The target is a bacterial NifU family protein: MSNVETTTDLDLELSQKVTKLLDMFRPIFQSEGGDAQLISLKEGIATVSMGGGCEGCGGSLSAMEGGVRRTLLEKVEGLREVVIVS

The starting binder is a nanobody, numbered sequentially along its chain: EVQLVESGGGLVQAGDSLRLSCTASGRTENIDLMAWFRQAPGKEREFVSVIAVDDGVTDYADSVRGRFSISADSAKNTVYLQMNSLKPEDTAVYYCAVYEYKYVGSGRYRKATPHWGQGTQVTVSS

Computed backbone of the complex, before any changes:
């Protein structure tokens, strides 16, 4: 799917902002064996994948997951929650 | 090619502050992210902080959030790490890393390989 699943114009706007922020940090995610992908955004709840099939991703990628959630919630006005999935 | 020079490390007491600098030279026009990592003896390298240099958006590892602050001076191709309230567990070699943005079309990006500095030692005594 080339587009994130969304249900409203607000959800579409939020998904574009979330994707932009994830794209900013994509190089560092990829260098650490992960990749941040927006899976869906519905009713202000973003579902984000951080996995890259990583055995032993307990280090820097894990440390970045909490920061990704906090940064998205801080910078994307109207975002209600971020769920990180593997 | 990009070359990185870190500075500002040293020996300090717990509770002290230090400011690290990292200056990039060479082909710097494509640098999108500048980051700090650290590696203590016998441990794996760990992420400390990153800044998106054009947008000023930052992120931090939980272990340093609230104590460390990353900033950039894009006119000087320099990133700083202000380290406050230092603890013995912050003792490590600190490495600067820079990431080039490589857009490859169709909304996809080529995997980036960072450029690393040689590191600067920070030692925090109790």

Every structure here is computed, and every outcome reflects how favorable a predicted interface looks, with nothing measured.

What happens when the binder's CDR1 takes the swap D32->Q? The variant runs about level in silico with the starting design, which remains the incumbent. D32 has no consistent partner on the target, and the longer, neutral glutamine only grazes the target's D23, M24 and P27.

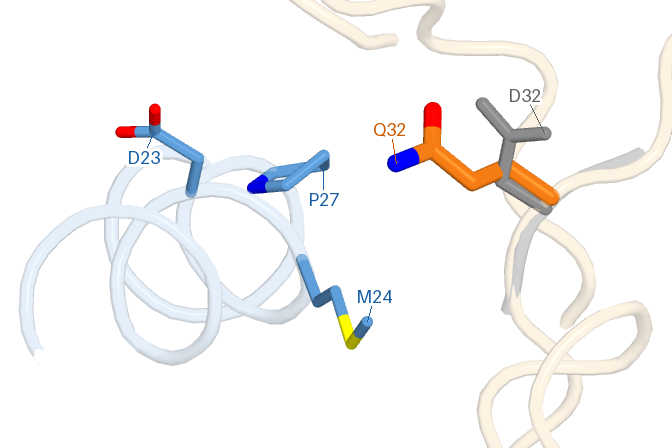
The binder's D32->Q near target D23, M24 and P27, with the old side chain gray, the new one orange and target residues blue. In every panel, a dashed line is a polar contact in that particular model; the text counts only contacts that most of the models share.

How do V57->L in CDR2 and Y109->A in CDR3 fare together? They underperform in silico. In the incumbent, V57 rests against a hydrophobic helical patch formed by target L21, M24 and F25, while Y109 leans on target R26. The variant cannot be placed reliably, and either the reshaped side chain or the missing ring could be responsible.

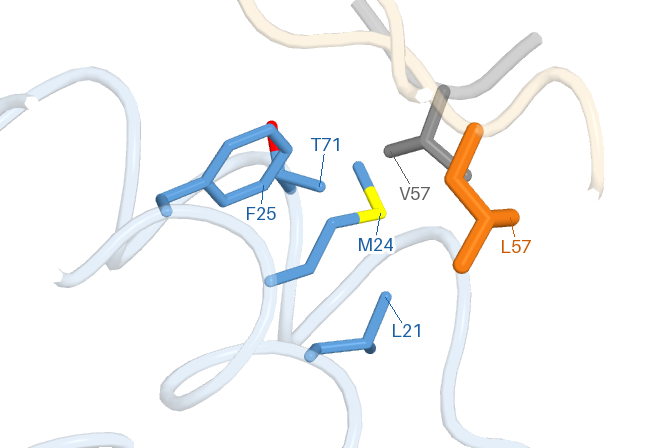
The binder's V57->L with target L21, M24, F25 and T71.

What about D55->E with V57->I, both in CDR2? This step outperforms the incumbent by a wide margin in silico and replaces it. E55 lies against target M24, as D55 did, and I57 keeps M24 and F25, though not L21. Isoleucine retains valine's branching near the backbone and adds a carbon, which may suit this greasy surface, but neither swap can be credited alone.

CDR3 changes partners too. Binder Y109 leaves target R26, Y99 settles closer against S31, and R110 gains a salt bridge to D23 and a contact with P27.

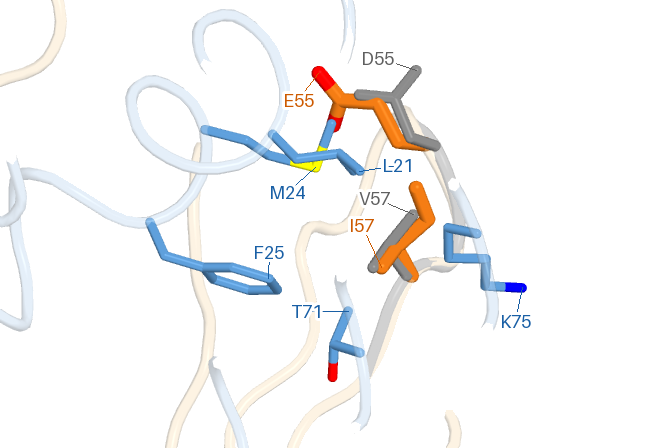
The binder's V57->I and D55->E with target L21, M24, F25, T71 and K75.

Suppose L33->R in CDR1 is paired with I57->L? The pair underperforms badly in silico. Binder L33 normally nestles against target F25, P27 and I28, and I57 against M24 and F25. The variant has no dependable pose, but a charge among those nonpolar residues is a plausible cost. Leucine at 57 has now appeared in two losing variants, each time with another swap.

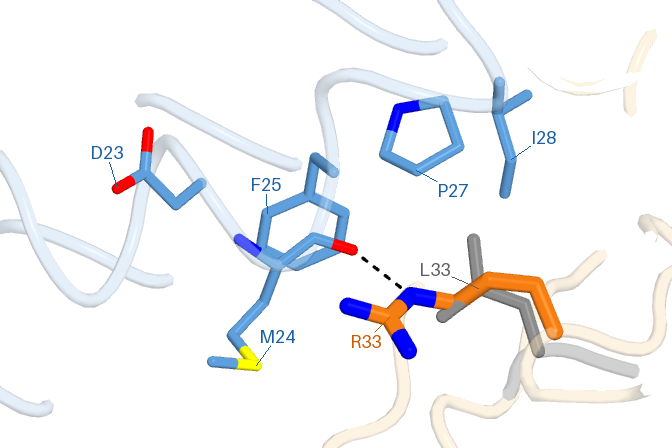
The binder's L33->R with target D23, M24, F25, P27 and I28.

What does A52->D do in CDR2? In silico, it underperforms heavily. Both alanine and aspartate touch target M24, so the likely trouble is a carboxylate giving up water to sit against a hydrophobic side chain. Binder E55 gains a salt bridge to target K20 and E44 reaches G58, yet these additions do not rescue the design.

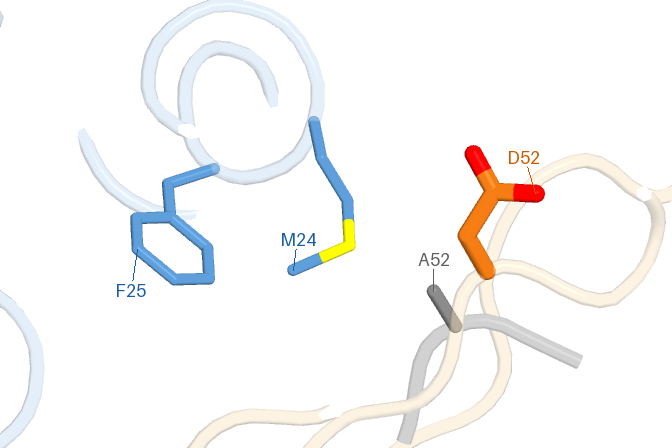
The binder's A52->D with target M24 and F25.

And R110->F, in CDR3? This swap underperforms sharply in silico. Phenylalanine preserves arginine's contact with target P27 but cannot form its salt bridge to D23. In this incumbent, the charge pairing appears to be worth more than an aromatic ring beside the proline.

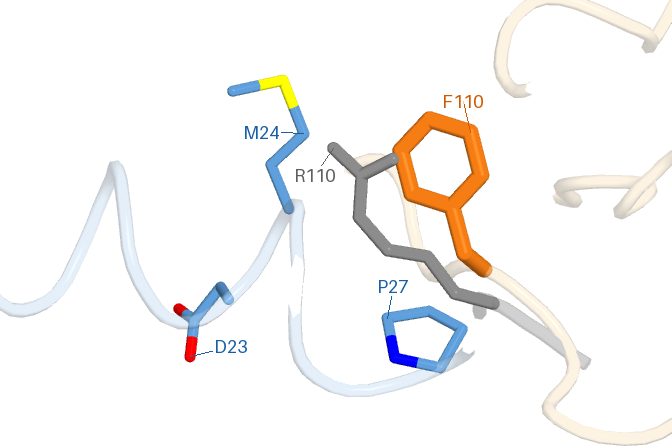
The binder's R110->F with target D23, M24 and P27.

Where does Y99->L, also in CDR3, leave the design? It underperforms the incumbent by a long way in silico. Binder Y99 lies across target P27, I28 and S31 and hydrogen bonds to S31. Leucine is hydrophobic but lacks the flat ring, the reach and the hydroxyl, and the prediction finds no convincing placement for the variant.

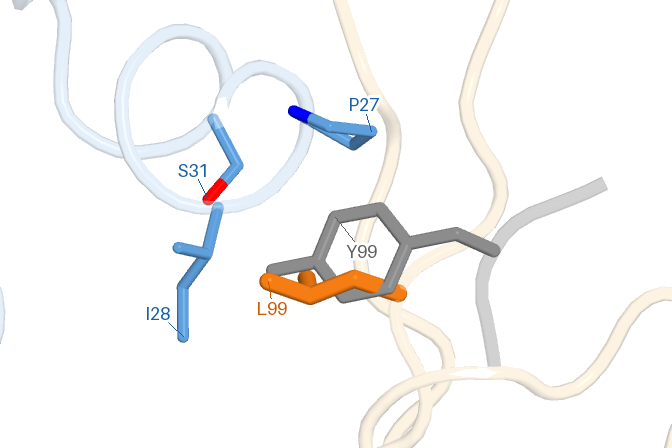
The binder's Y99->L with target P27, I28 and S31.

What comes of combining A35->L in CDR1 with E55->P in CDR2? The step underperforms severely in silico. Binder A35 just brushes target I28, and E55 rests on M24. Leucine might crowd the space by I28, or proline might distort the loop, but the predicted complex is too uncertain to tell.

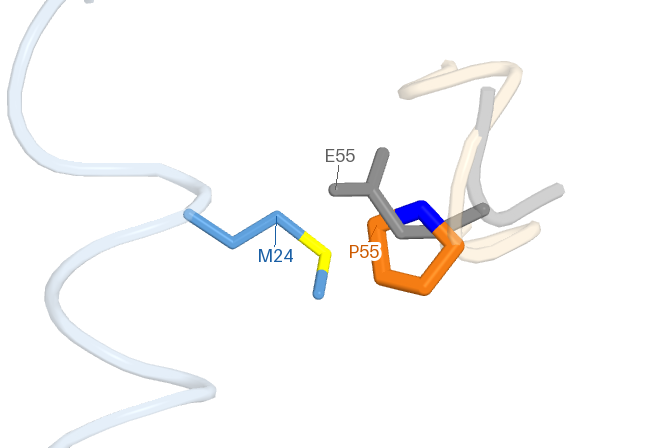
The binder's E55->P with target M24, the variant laid onto the earlier design's pose.

How does CDR3 respond to Y99->H with A112->G? In silico the pair underperforms greatly, and no trustworthy pose emerges. Histidine is shorter and more polar than tyrosine, so it may cover target P27 and I28 less well and fall short of S31. Binder A112 only skims P27, Q30 and S31, although glycine could matter by loosening the loop.

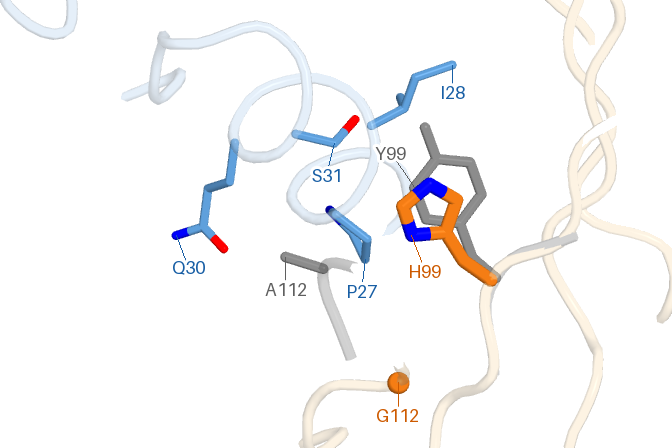
The binder's Y99->H and A112->G with target P27, I28, Q30 and S31, the variant laid onto the earlier design's pose.

What if the CDR3 neighbors change together, R110->P and K111->S? They underperform by a large margin in silico. Proline removes the charge that pairs with target D23 and constrains the backbone, while serine replaces a lysine that only lightly meets P27. With the binder's position unresolved, the two effects cannot be separated.

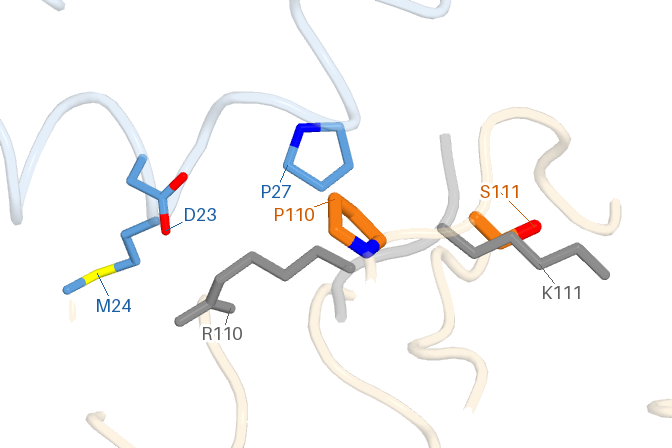
The binder's R110->P and K111->S with target D23, M24 and P27, the variant laid onto the earlier design's pose.

What does Y99->W bring? It underperforms steeply in silico. Tryptophan keeps tyrosine's contacts with target P27, I28 and S31, including the hydrogen bond to S31, and adds one to the backbone of P27. Binder D59 also gains a hydrogen bond to the backbone of target V68. However, binder R110 loses both D23 and P27, suggesting that the larger ring is accommodated at the expense of the surrounding loop.

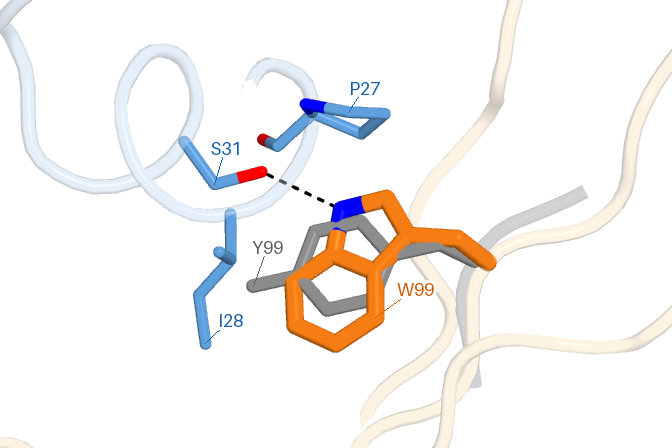
The binder's Y99->W with target P27, I28 and S31.

How about A35->G alongside Y99->E? This combination underperforms drastically in silico, leaving the binding arrangement undetermined. Glycine removes the methyl group that grazes target I28, and glutamate puts a charge where a ring covered P27 and I28. The latter seems chemically costly, though this step does not isolate it.

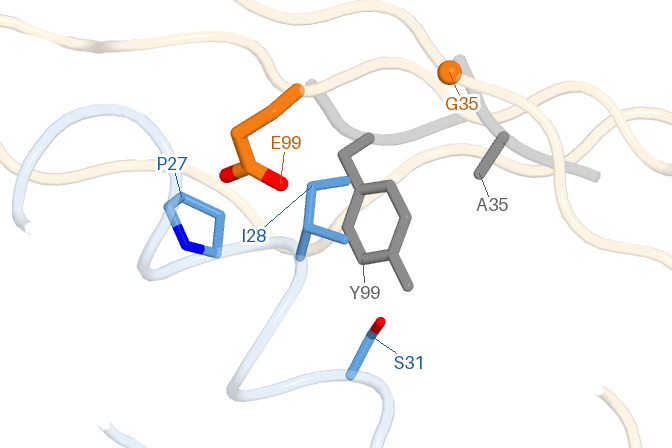
The binder's Y99->E and A35->G with target P27, I28 and S31.

What is the effect of Y99->F? In silico, the variant underperforms by a wide gap and has no reliable pose. Phenylalanine keeps the ring and drops only the hydroxyl, which points to the hydrogen bond with target S31. Since tryptophan makes that bond and still loses, this position probably needs tyrosine's size and polar tip together.

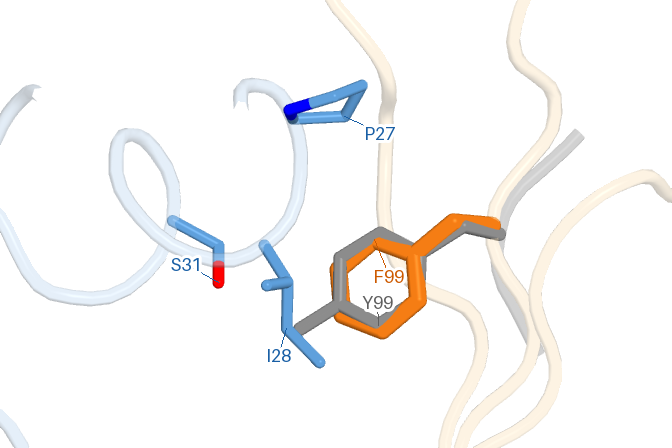
The binder's Y99->F with target P27, I28 and S31.

What happens with D59->L in CDR2? It strongly outperforms the incumbent in silico and is carried forward. Aspartate rests only on target G67, whereas leucine fits against F25 and F29 on one helical stretch and V68 and T71 on another. Trading a charge for a hydrocarbon likely lets the binder bury this largely hydrophobic surface.

Nearby, binder A52 now reaches target F25, and T58 makes a backbone hydrogen bond to T71. Binder R45 loses its backbone hydrogen bond to target S60, and R110 loses its salt bridge to D23, so that bridge is evidently dispensable in this setting.

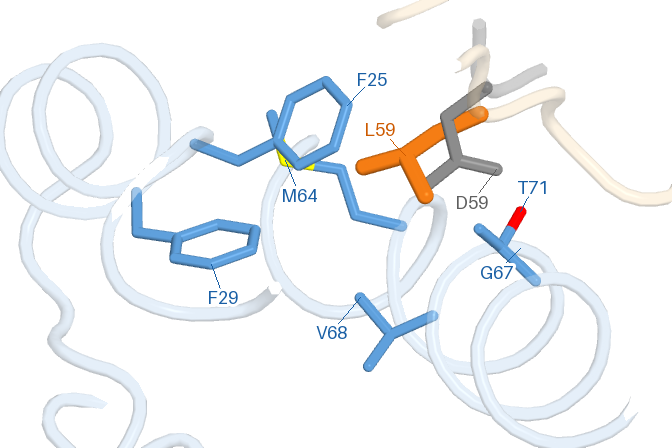
The binder's D59->L with target F25, F29, M64, G67, V68 and T71.

How does E55->D fare together with Y101->R in CDR3? The variant neither outperforms nor underperforms appreciably in silico, and the incumbent stays. Either acid at 55 lies against target M24. Binder Y101 touches target P27 and hydrogen bonds to the backbone of D23, while arginine finds no lasting partner. Unless the swaps offset each other, both the tyrosine's contacts and the acid's length matter little here.

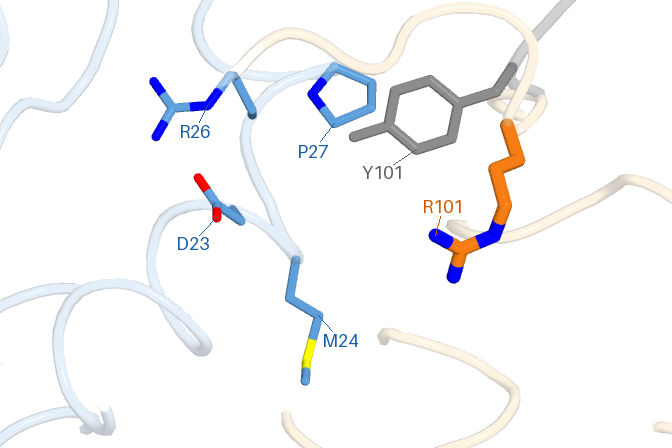
The binder's Y101->R with target D23, M24, R26 and P27.

What follows from L59->D plus K111->D? The pair underperforms in silico. Aspartate at 59 falls back to target G67, giving up F25, F29, V68 and T71, and the binder loses the A52 contact with F25 and the T58 bond to T71. At 111, lysine's contact with target Q30 gives way to a faint touch on P27. The result fits the earlier gain from leucine, although D111 may contribute.

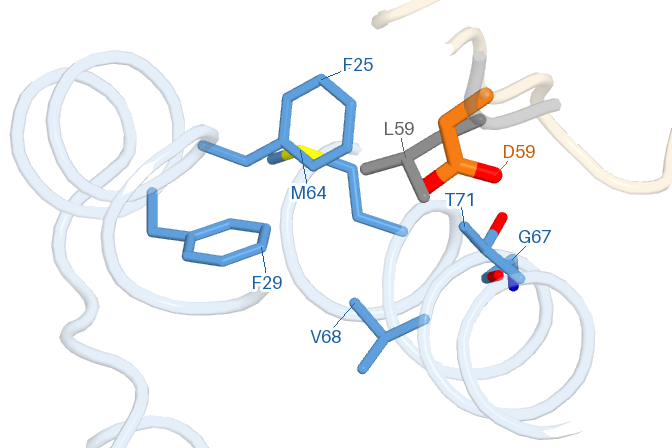
The binder's L59->D with target F25, F29, M64, G67, V68 and T71.

And T58->K with L59->N? This step underperforms the incumbent in silico. Asparagine sits on target G67 and hydrogen bonds to T71 but leaves F25, F29 and V68. K58 merely brushes T71, without threonine's backbone bond, and binder I57 loses target L21, which it reaches in the incumbent. A new polar bond seems a poor exchange for these losses, though the swaps are not tested apart.

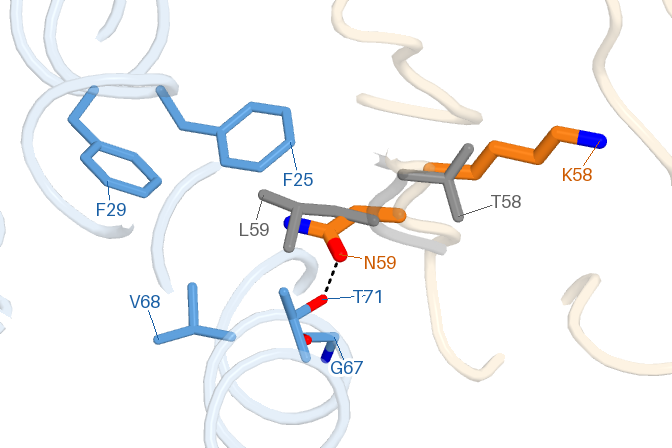
The binder's L59->N and T58->K with target F25, F29, G67, V68 and T71.

What do V50->F in CDR2 and K111->T do together? They underperform by a great deal in silico. Phenylalanine meets target F25 and I28 just as valine does, but binder L33 loses both of them and A52 loses F25, so the ring may be crowding out its neighbors. T111 gives up target Q30 and hardly reaches P27, which could also cost something. Fresh contacts from binder L59 to target G67 and from A112 to Q30 do not compensate.

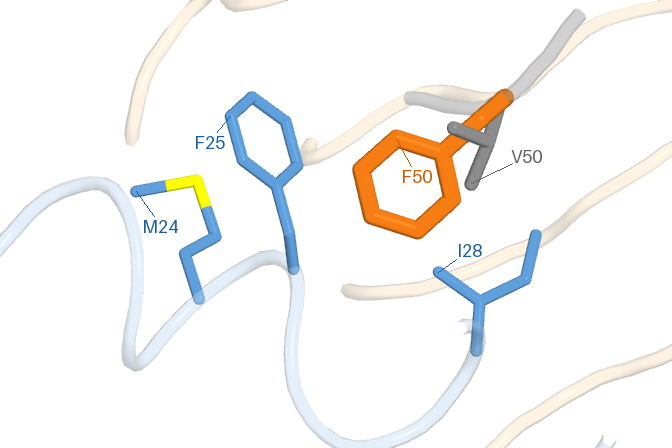
The binder's V50->F with target M24, F25 and I28.

The best design overall carries D55->E, V57->I and D59->L, all in CDR2. It far outperforms the start in silico, with a confidently predicted interface.

Its sequence is: EVQLVESGGGLVQAGDSLRLSCTASGRTENIDLMAWFRQAPGKEREFVSVIAVDEGITLYADSVRGRFSISADSAKNTVYLQMNSLKPEDTAVYYCAVYEYKYVGSGRYRKATPHWGQGTQVTVSS

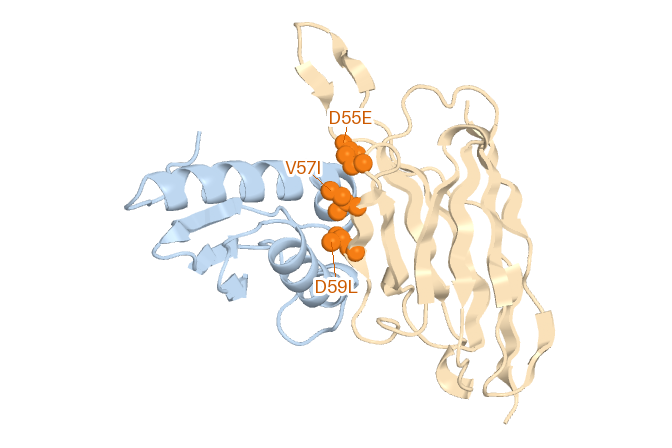
The whole final complex, with the target pale blue, the binder pale orange and the side chains that differ from the start as orange spheres.

So what does this target want from a binder? The predictions favor closely fitted hydrophobic side chains over its helical surface. Binder L33 and V50 share target F25 and I28, a small A52 sits by M24 and F25, and I57 covers L21, M24 and F25, with either acid plausible at 55. The clearest single gain is leucine at 59, against target F25, F29, V68 and T71, supported by the T58 backbone bond.

In CDR3, the predictions favor tyrosine at 99, over target P27 and I28. Every replacement tried does much worse, although its hydrogen bond to S31 is not evident in the final model. Arginine at 110 is preferred to phenylalanine, even though its salt bridge does not persist, while positions 32 and 101 look more forgiving.

The framework, unaltered throughout, completes the modelled interface. Binder F37 and F47 also meet target I28, with F47 extending to S60, A63 and M64. Binder R45 forms a salt bridge with target E32, and D62 forms one with R70.

The predictions argue against charge on the hydrophobic surface, most directly aspartate at 52 or 59, and against bulk that displaces neighboring contacts, as with tryptophan at 99 and probably phenylalanine at 50. Arginine at 33, leucine at 35 or 57 and loop prolines appear only in losing pairs, so they are suspect on weaker evidence. They favor a new contact most when it fills unused hydrophobic space and leaves the surrounding packing intact.